# Mutational analysis of a minibinder against a Taibaiella 4'-phosphopantetheinyl transferase

The binder covers a surface where a helix lies beside an exposed β-strand edge in the target, a 4'-phosphopantetheinyl transferase family protein from Taibaiella (the sequence may represent one domain). All structures here are predicted, and every statement about binding is inferred from them, with nothing measured.

Target sequence: MIGNDIVDLACAARESNWQRRGWLQKLFTTAEQEYIHAAEIPAHIVWLLWSMKESAYKMAHRKDGISRFAPLQLVCTDVQLQPGTARGCVITASDYHYTSSRITPDFVHTLALEQNNSGSATVYISDSMEAATIPGYVVRKNDKGVPGLQHILTGNIRPVSISHHGRFAAIAYLD

Starting binder, 65 residues: MSLFKKKVLPVVLKKLRKAGRASAGMLLFTRRLRDDDGEEYDYPFTIHYRREDGKLYIKYKAKRI

Predicted complex (target, then binder):
């Protein structure tokens, strides 16, 4: 299973006033709020942690059919932030999700996996308003509506996750 | 020696070795520590670090939950 989330930072800034009183408390734990406020650019950490929760939720939803997104129950921990990148974990009641993120001036992208093996995934990010495409593959949904990446010649299917926000689309798949 | 140096710094150094070549960064993690009252509490740490001229600089903040 794989999850991913892309956040257009300019779009997010127009759509959300995260600095409004009470906003952070609804979505983030006390420790997460402290981490946000300690950052050189707090907005980058807001959307980093948000994208971690979203990408982990996508995996949990597809695996267990969890229909409710509850950010306070998707706890970010073991976060290592470095210039332009981050790695971390999201804890749910039943699972532990490994995350890997890119942070640029324009977007935050987070990949979530069940195993600590981000190198086994391929990620494409496009600044098109259309969904990202991968030459030689087509996206097919199974009987439960779960997307897969099918090779047009061999018919082989890989796990895939698709995300878009604002100017950006992202597609991530496993070998 | 402070509780940080005994109980927390070894964990930070282990995490920084795994982080590799980065010259600066920020860590978030939780450590369960025993306080002076004999009780254990969860301490989330926010750690700023940078490497400059072969030296490692660490600034930390912790709040008890």
């Amino acid at each position: 299973m794989i999850g991913n989330d892309i956040v257009d930072l300019a779009c997010a800034a127009r759509e959300s006033n995260w600095q409004r009183r009470g906003w952070l408390q609804k979505l983030f734990t006390t420790a997460e709020q402290e981490y946000i406020h300690a950052a050189e650019i707090p907005a980058h950490i807001v959307w980093l942690l948000w994208s971690m929760k979203e990408s982990a939720y996508k995996m949990a939803h597809r695996k267990d059919g969890i229909s409710r997104f509850a950010p306070l129950q998707l706890v970010c921990t073991d976060v290592q932030l470095q210039p332009g990148t981050a790695r971390g974990c999201v804890i749910t009641a039943s699972d532990y999700h490994y995350t890997s993120s890119r942070i640029t001036p324009d977007f935050v992208h987070t990949l979530a996996l069940e195993q600590n093996n981000s190198g086994s995934a391929t990620v494409y990010i496009s600044d098109s308003m259309e969904a990202a495409t991968i030459p030689g593959y087509v996206v097919r949904k199974n009987d439960k509506g779960v997307p897969g990446l099918q090779h047009i010649l061999t018919g082989n299917i890989r796990p895939v996750s698709i995300s878009h926000h604002g100017r950006f689309a992202a597609i991530a798949y496993l070998d | 020696m402070s509780l940080f140096k005994k109980k927390v710094l070894p964990v930070v150094l282990k995490k920084l070795r795994k982080a590799g070549r980065a010259s600066a960064g920020m860590l978030l993690f939780t450590r369960r520590l025993r306080d002076d009252d004999g009780e254990e509490y969860d301490y989330p740490f926010t750690i700023h670090y940078r490497r400059e001229d072969g030296k490692l600089y660490i600034k930390y903040k912790a709040k008890r939950i």

In the starting model, the binder's first strand pairs with the target's strand through backbone hydrogen bonds, from Met26 to target Leu81 and from Leu28 to target Asp78 and Val79. The binder's sheet extends over target Ala31, Glu34, Tyr35 and Ala38 on the neighboring helix. Each candidate carries mutations in the binder and is compared with the parent sequence, the best design at that point.

(1) Pro44Ala leaves predicted affinity about unchanged, and the parent sequence is kept. Pro44, in the second strand, rests against target Ala31. The candidate docks differently, with Ala44 only grazing target Arg102, so the comparison says little about alanine at the original site.

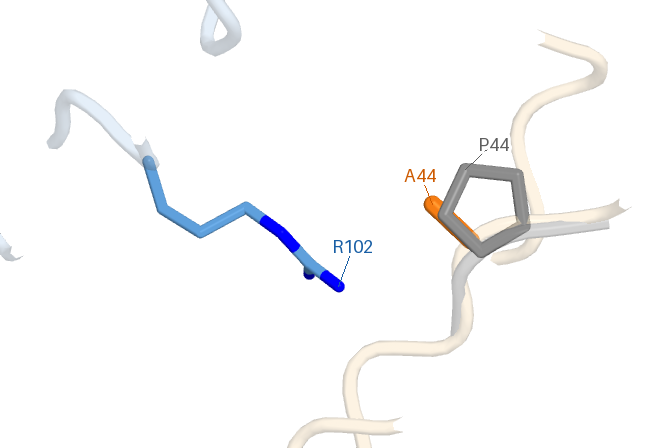
Pro44Ala near target Arg102, with the parent binder superposed on the new pose, the old side chain in gray, the new one in orange and the target in blue. In every panel, a dashed line is a polar contact in that particular model; the discussion ignores those that don't recur across predictions.

(2) Ala22Phe underperforms in silico. Ala22 lies in the loop before the first strand and touches target Gln82. The candidate cannot be placed reliably, so its contacts are unknown, but an aromatic ring may suit this loop less well than a methyl group.

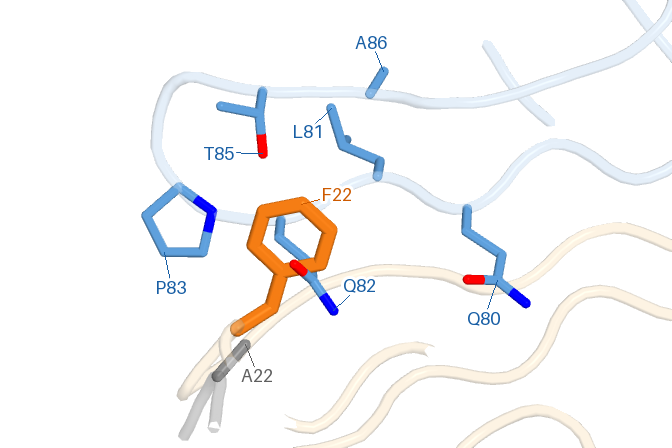
Ala22Phe overlaid on the parent pose, near target Gln80, Leu81, Gln82 and Pro83.

(3) Ala19Ile with Ala24Leu is disfavored by the calculation. In the parent sequence, Ala19 in the binder's helix makes a backbone hydrogen bond to target Gln82, and Ala24 in the first strand skims target Leu81, Gln82 and Pro83. Both mutations add nonpolar bulk, but no dependable complex emerges and their effects cannot be separated.

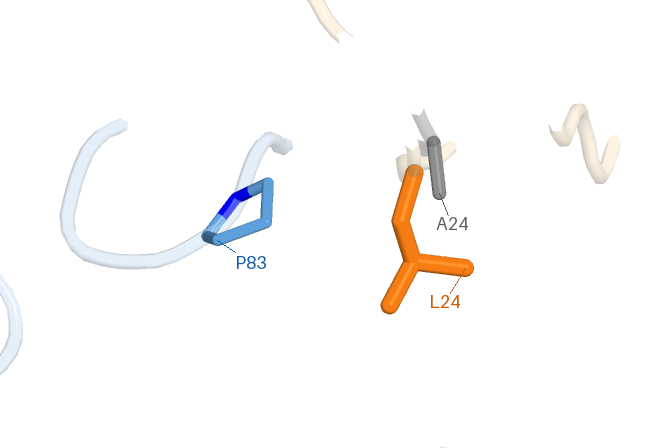
Ala24Leu overlaid on the parent pose, beside target Pro83.

(4) With Ala22Tyr and Leu27Asp, predicted affinity decreases sharply and the docking is uncertain. Position 22 again receives a ring where alanine meets target Gln82. In the first strand, Leu27 lies against target Gln80; aspartate is shorter, charged and a poor strand former, which could compound the loss.

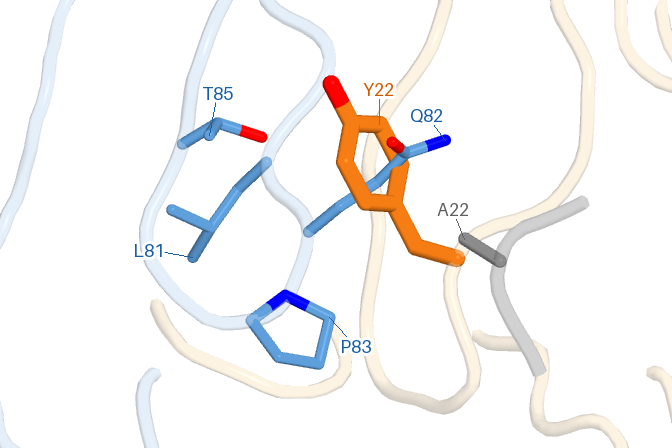
Ala22Tyr overlaid on the parent pose, near target Leu81, Gln82, Pro83 and Thr85.

(5) The candidate carrying Ala19Ser and Phe29Val is expected to be a much weaker binder, and it has no well-defined placement. Serine could in principle keep the backbone bond from position 19 to target Gln82, and first-strand Phe29 only brushes target Asp78. These contacts do not explain so large a loss.

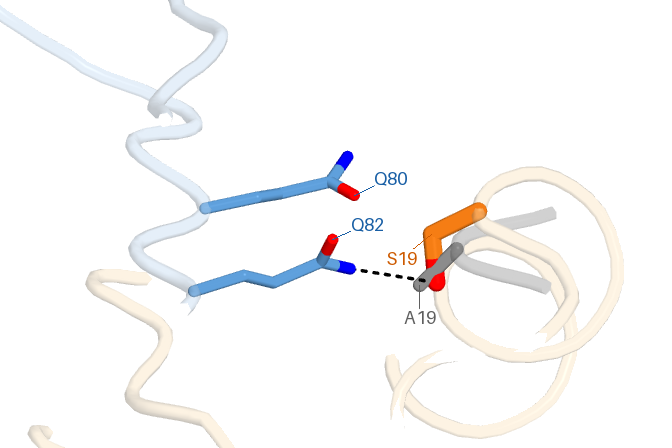
Ala19Ser with target Gln80 and Gln82.

(6) Ala24Gly combined with Lys61Met is strongly disfavored by the calculation. Lys61, in the third strand, forms a salt bridge with target Glu34 that neutral methionine cannot make. Ala24 has little contact to lose, although glycine may loosen the start of its strand. Without a trustworthy pose, either explanation remains possible.

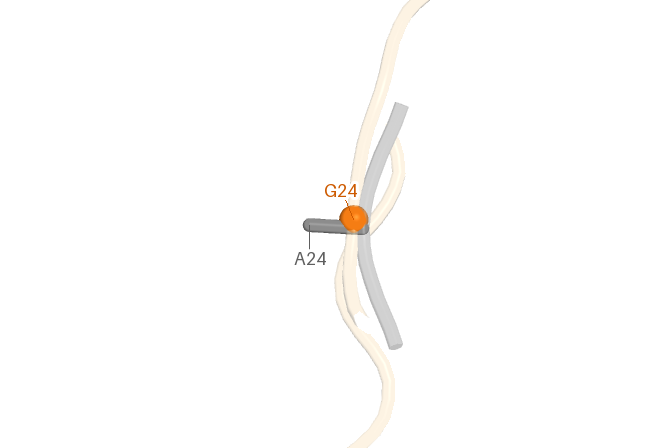
Ala24Gly overlaid on the parent pose, with no target residue close enough to be drawn.

(7) Met26Trp and Tyr49Asn together underperform by a wide margin in silico, yielding no reliable complex. Met26 nestles among target Tyr35, Ala38, Ala39 and Leu81, while second-strand Tyr49 hydrogen-bonds to target Gln82. A rigid indole may not fit where flexible methionine does, and asparagine may fall short of the glutamine.

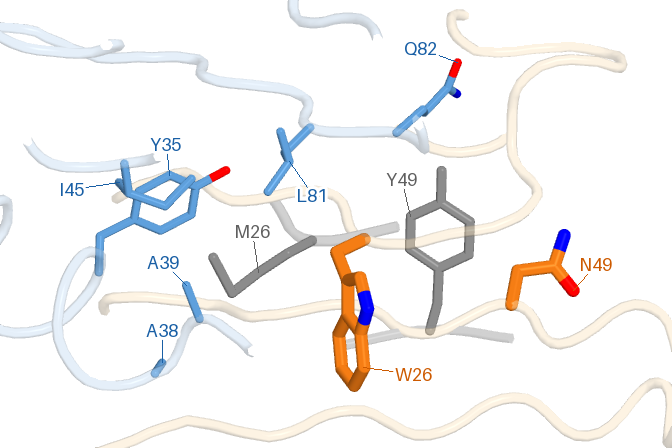
Met26Trp and Tyr49Asn overlaid on the parent pose, near target Tyr35, Ala38, Leu81 and Gln82.

(8) For Leu27Tyr with Leu28Phe, predicted affinity decreases. Both sit in the pairing strand, with Leu27 against target Gln80 and Leu28 against target Tyr35 and Val79. The new contacts are unresolved, but two added rings could make close pairing of the backbones harder.

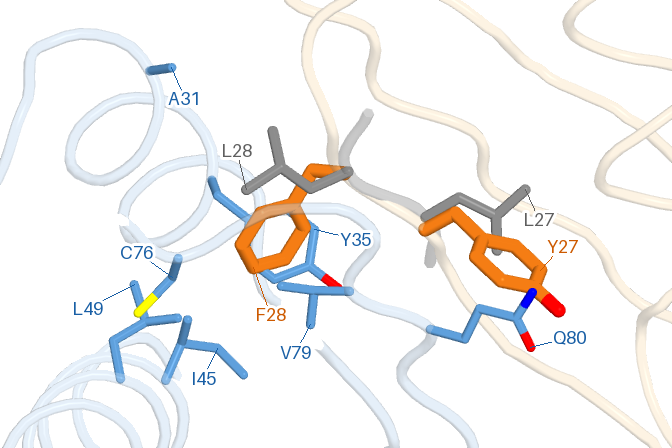
Leu27Tyr and Leu28Phe overlaid on the parent pose, near target Tyr35, Ile45, Val79 and Gln80.

(9) Thr46Val plus Ile47Ala is expected to give a far weaker binder, with no convincing pose. In the second strand, Thr46 contacts target Tyr35, whereas Ile47 has no persistent target contact. Strand side chains alternate faces, so Ile47 may support the binder's own core, although this pair does not isolate the cause.

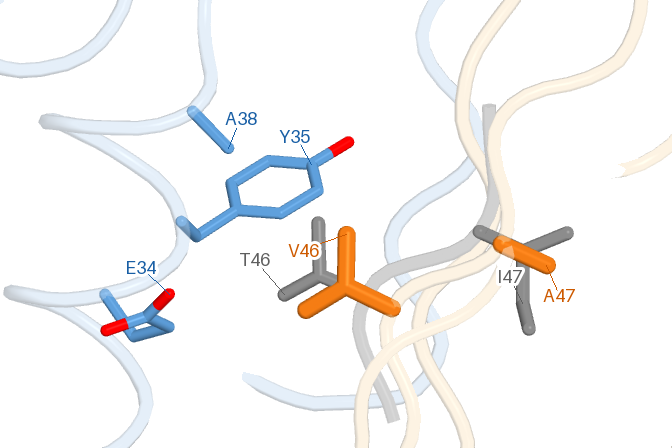
Thr46Val and Ile47Ala overlaid on the parent pose, near target Glu34, Tyr35 and Ala38.

(10) Leu28Phe with His48Gly markedly underperforms in silico and cannot be docked with confidence. Second-strand His48 leans on target Ala38 and hydrogen-bonds to its backbone. Glycine removes that side chain, while phenylalanine may again crowd target Tyr35 and Val79. The starting design remains the parent sequence.

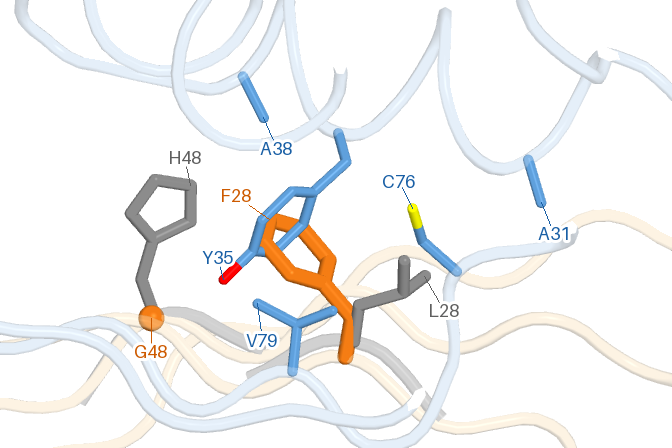
Leu28Phe and His48Gly overlaid on the parent pose, near target Tyr35, Ala38 and Val79.

(11) Leu28Met with Thr46Val outperforms in silico and becomes the parent sequence. Met28 keeps the strand pairing and the contacts with target Tyr35 and Val79, and also reaches target Ile45. Val46, with a methyl in place of a hydroxyl, touches target Ala38 as well as Tyr35. A flexible chain and a small nonpolar one plausibly suit this hydrophobic patch, though neither can be credited alone. Elsewhere, binder Thr30 gains a hydrogen bond to target Tyr35, and binder Pro44 and Ile65 meet target Glu34 and Thr30, respectively. Binder Met26 loses its contacts with target Tyr35 and Ala38. Since Val46 is tolerated here, Ile47Ala is the likelier liability in candidate 9.

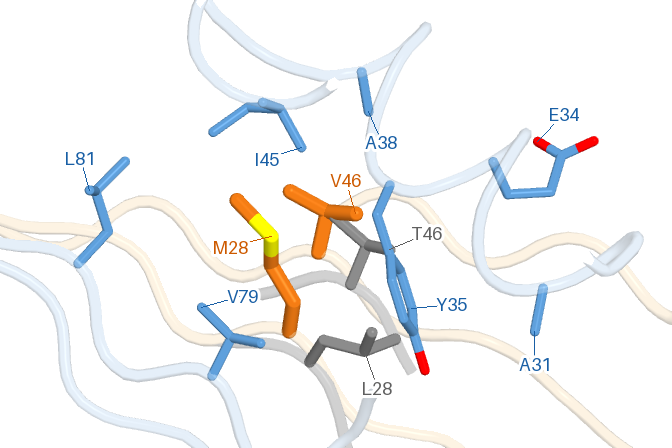
Leu28Met and Thr46Val with target Tyr35, Ala38, Ile45 and Val79.

(12) Pro44Ala, made in the new parent sequence, is favored by the calculation and carried forward. Like proline, Ala44 sits against target Ala31 and Glu34, and the hydrogen bond from binder Thr30 to target Tyr35 disappears, so the contacts do not explain the gain. Alanine restores a backbone NH and may permit a more regular strand. The neutral result for candidate 1 suggests that any such benefit depends on the surrounding sequence.

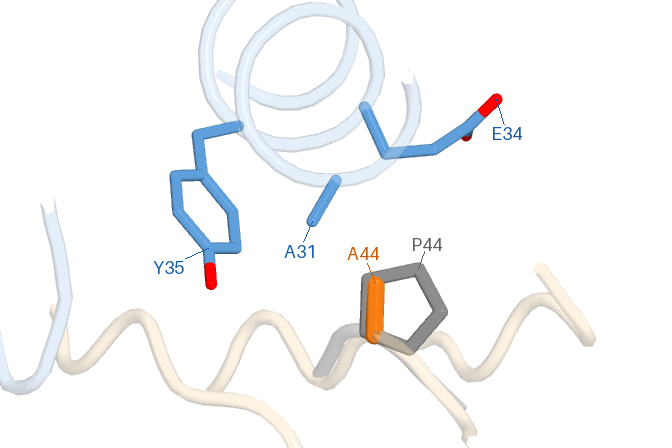
Pro44Ala with target Ala31, Glu34 and Tyr35.

(13) With Val46Ile and Lys63Met, predicted affinity decreases. Ile46 stays on target Tyr35 but trades Ala38 for Glu34, and third-strand Met63 lies against target Glu34 as lysine does, without the complementary charge. Binder Met26 regains target Tyr35 and Ala38, but Met28 loses its packing with target Val79, and Ala44 parts from target Ala31 and Glu34. The extra bulk, the missing charge or both may be responsible.

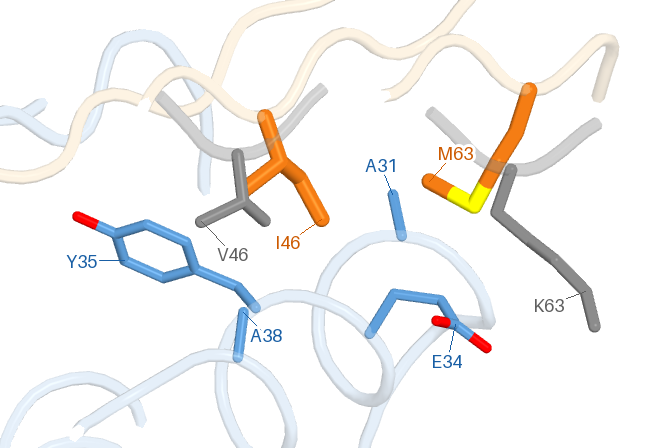
Val46Ile and Lys63Met with target Ala31, Glu34, Tyr35 and Ala38.

(14) Ala44Leu is expected to produce a much weaker binder. Ala44 lies directly against the target helix at Ala31 and Glu34, and the candidate finds no reliable placement. Alanine and proline are both compact and both accommodated, which suggests that leucine needs more room than the site offers.

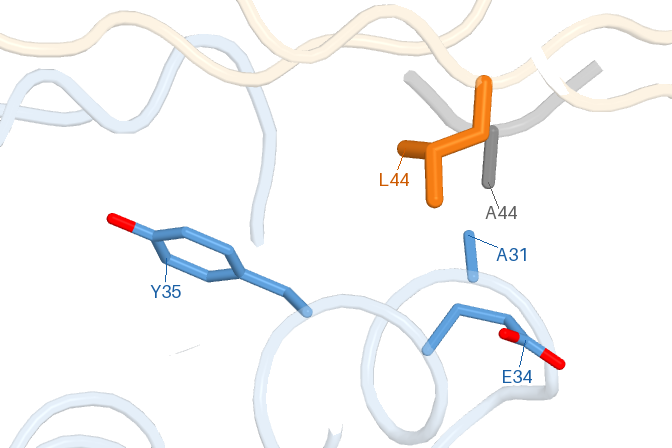
Ala44Leu with target Ala31, Glu34 and Tyr35.

(15) Lys63Leu with Ile65Thr is heavily disfavored by the calculation. Leu63 still meets target Glu34, and Thr65, at the binder's C terminus, still meets target Thr30 and Ala31. A contact with target Glu34 passes from binder Ala44 to Val46. These small shifts do not account for the size of the loss, which may reflect removal of a positive charge beside the glutamate, reduced nonpolar surface at the terminus, or both.

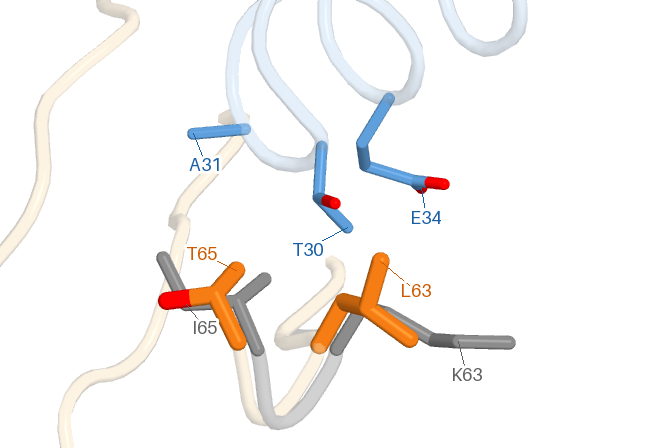
Lys63Leu and Ile65Thr with target Thr30, Ala31 and Glu34.

(16) With Phe4Leu and Ala24Asn, predicted affinity increases, and both mutations enter the parent sequence. Asn24 settles against target Pro83, which alanine only grazes. Binder Met26 recovers target Ala38, Phe29 gains a backbone hydrogen bond to target Tyr35, and the backbone bond of Ala19 moves from target Gln82 to Gln80. Position 4, in the binder's helix, has no lasting target contact before or after, but it could contribute through the fold.

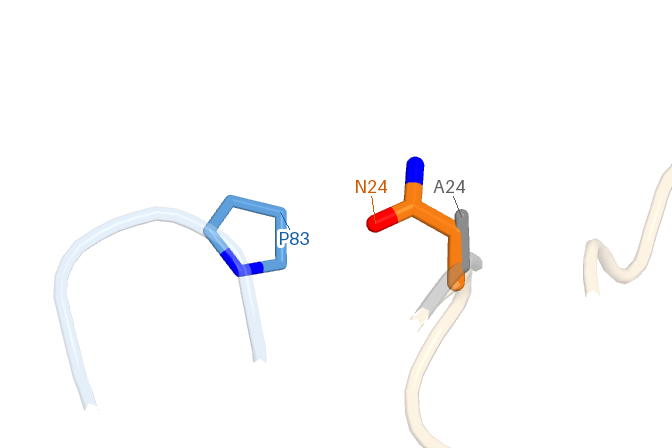
Ala24Asn with target Pro83.

(17) Ala19Leu and Ala44Leu together underperform severely in silico, leaving the pose undetermined. In the parent sequence, the Ala19 backbone bonds to target Gln80, and Ala44 abuts target Ala31 and Glu34. Ala44Leu alone causes a large predicted loss in candidate 14 and is probably sufficient here, so little can be concluded about Leu19.

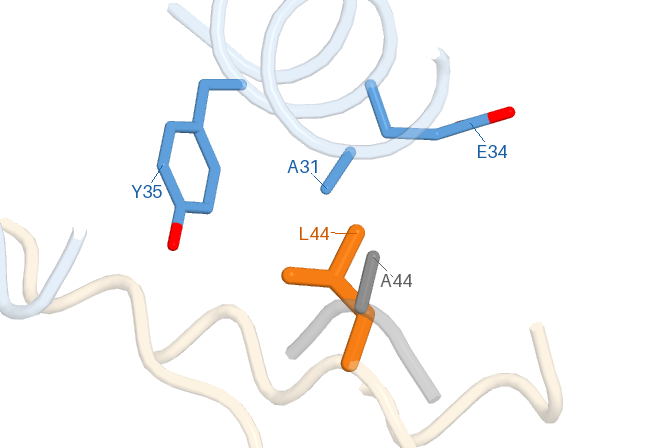
Ala44Leu beside target Ala31, Glu34 and Tyr35.

(18) The candidate with Ala19Ile and Ile65Val is expected to be a stronger binder and replaces the parent sequence. Ile19 makes only glancing contact with target Gln80 and Gln82, without the earlier backbone hydrogen bond. Val65 preserves the packing against target Thr30 and Ala31 with a smaller, still nonpolar side chain. The contacts offer no clear reason for the gain. Tolerance of Ile19 here casts suspicion on Ala24Leu in candidate 3, although the backgrounds differ.

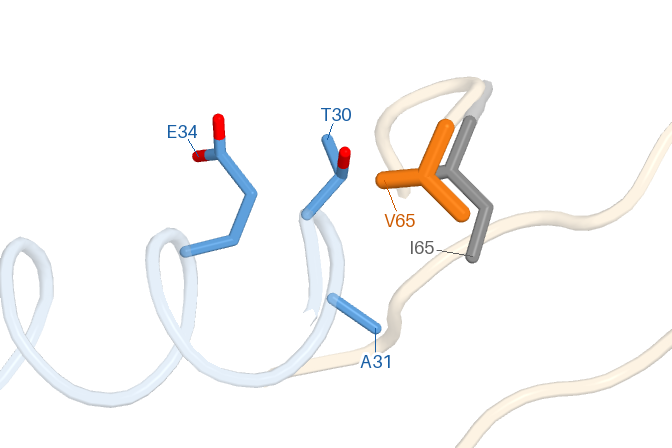
Ile65Val with target Thr30, Ala31 and Glu34.

(19) Ala22Phe with Met26Val is disfavored by the calculation and is not retained. Phe22 touches target Gln82, as alanine does. Val26 keeps the backbone bond and packing with target Leu81 but no longer reaches target Ala38 and Ala39, suggesting that it is too short to span strand and helix. Ala22Phe is unfavorable alone in candidate 2, so both mutations may contribute.

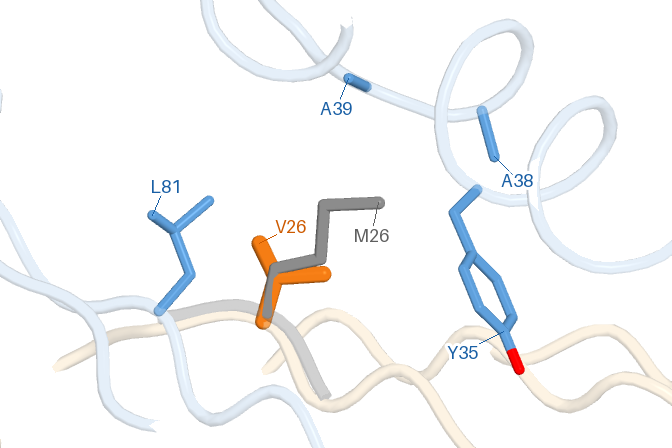
Met26Val with target Tyr35, Ala38, Ala39 and Leu81.

The best design is candidate 18, which carries Phe4Leu, Ala19Ile, Ala24Asn, Leu28Met, Pro44Ala, Thr46Val and Ile65Val. It far outperforms the starting design in silico, and its interface is predicted with confidence.

Final binder sequence: MSLLKKKVLPVVLKKLRKIGRASNGMLMFTRRLRDDDGEEYDYAFVIHYRREDGKLYIKYKAKRV

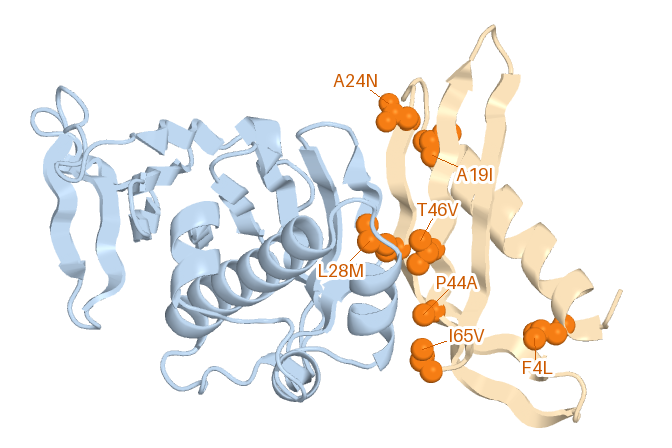
The final complex, with the target in pale blue, the binder in pale orange and side chains that differ from the start as orange spheres.

Against this target, the predictions favor a binder strand that pairs with the backbone of target Asp78, Val79 and Leu81 and presents long, flexible, nonpolar side chains. Met26 bridges target Leu81, Ala38 and Ala39, while Met28 lies against target Tyr35 and Val79. Over the target helix, they favor compact nonpolar residues, namely binder Ala44, Val46 and Val65, with His48 hydrogen-bonding to the backbone of target Ala38.

Around this center, the favored design matches acidic groups with positive charges: binder Lys61 and Lys63 form salt bridges with target Glu34, and binder Lys15 and Arg31 with target Asp78. Binder Leu27, Ala22 and Asn24 cover target Gln80, Gln82 and Pro83, respectively.

Single mutations argue most directly against leucine at binder position 44 and phenylalanine at 22. On the less certain evidence of paired mutations, the predictions also favor avoiding aromatic rings at binder positions 26 to 28, a short side chain at 26, truncation of Ile47 or His48, and loss of positive charge at 61 or 63.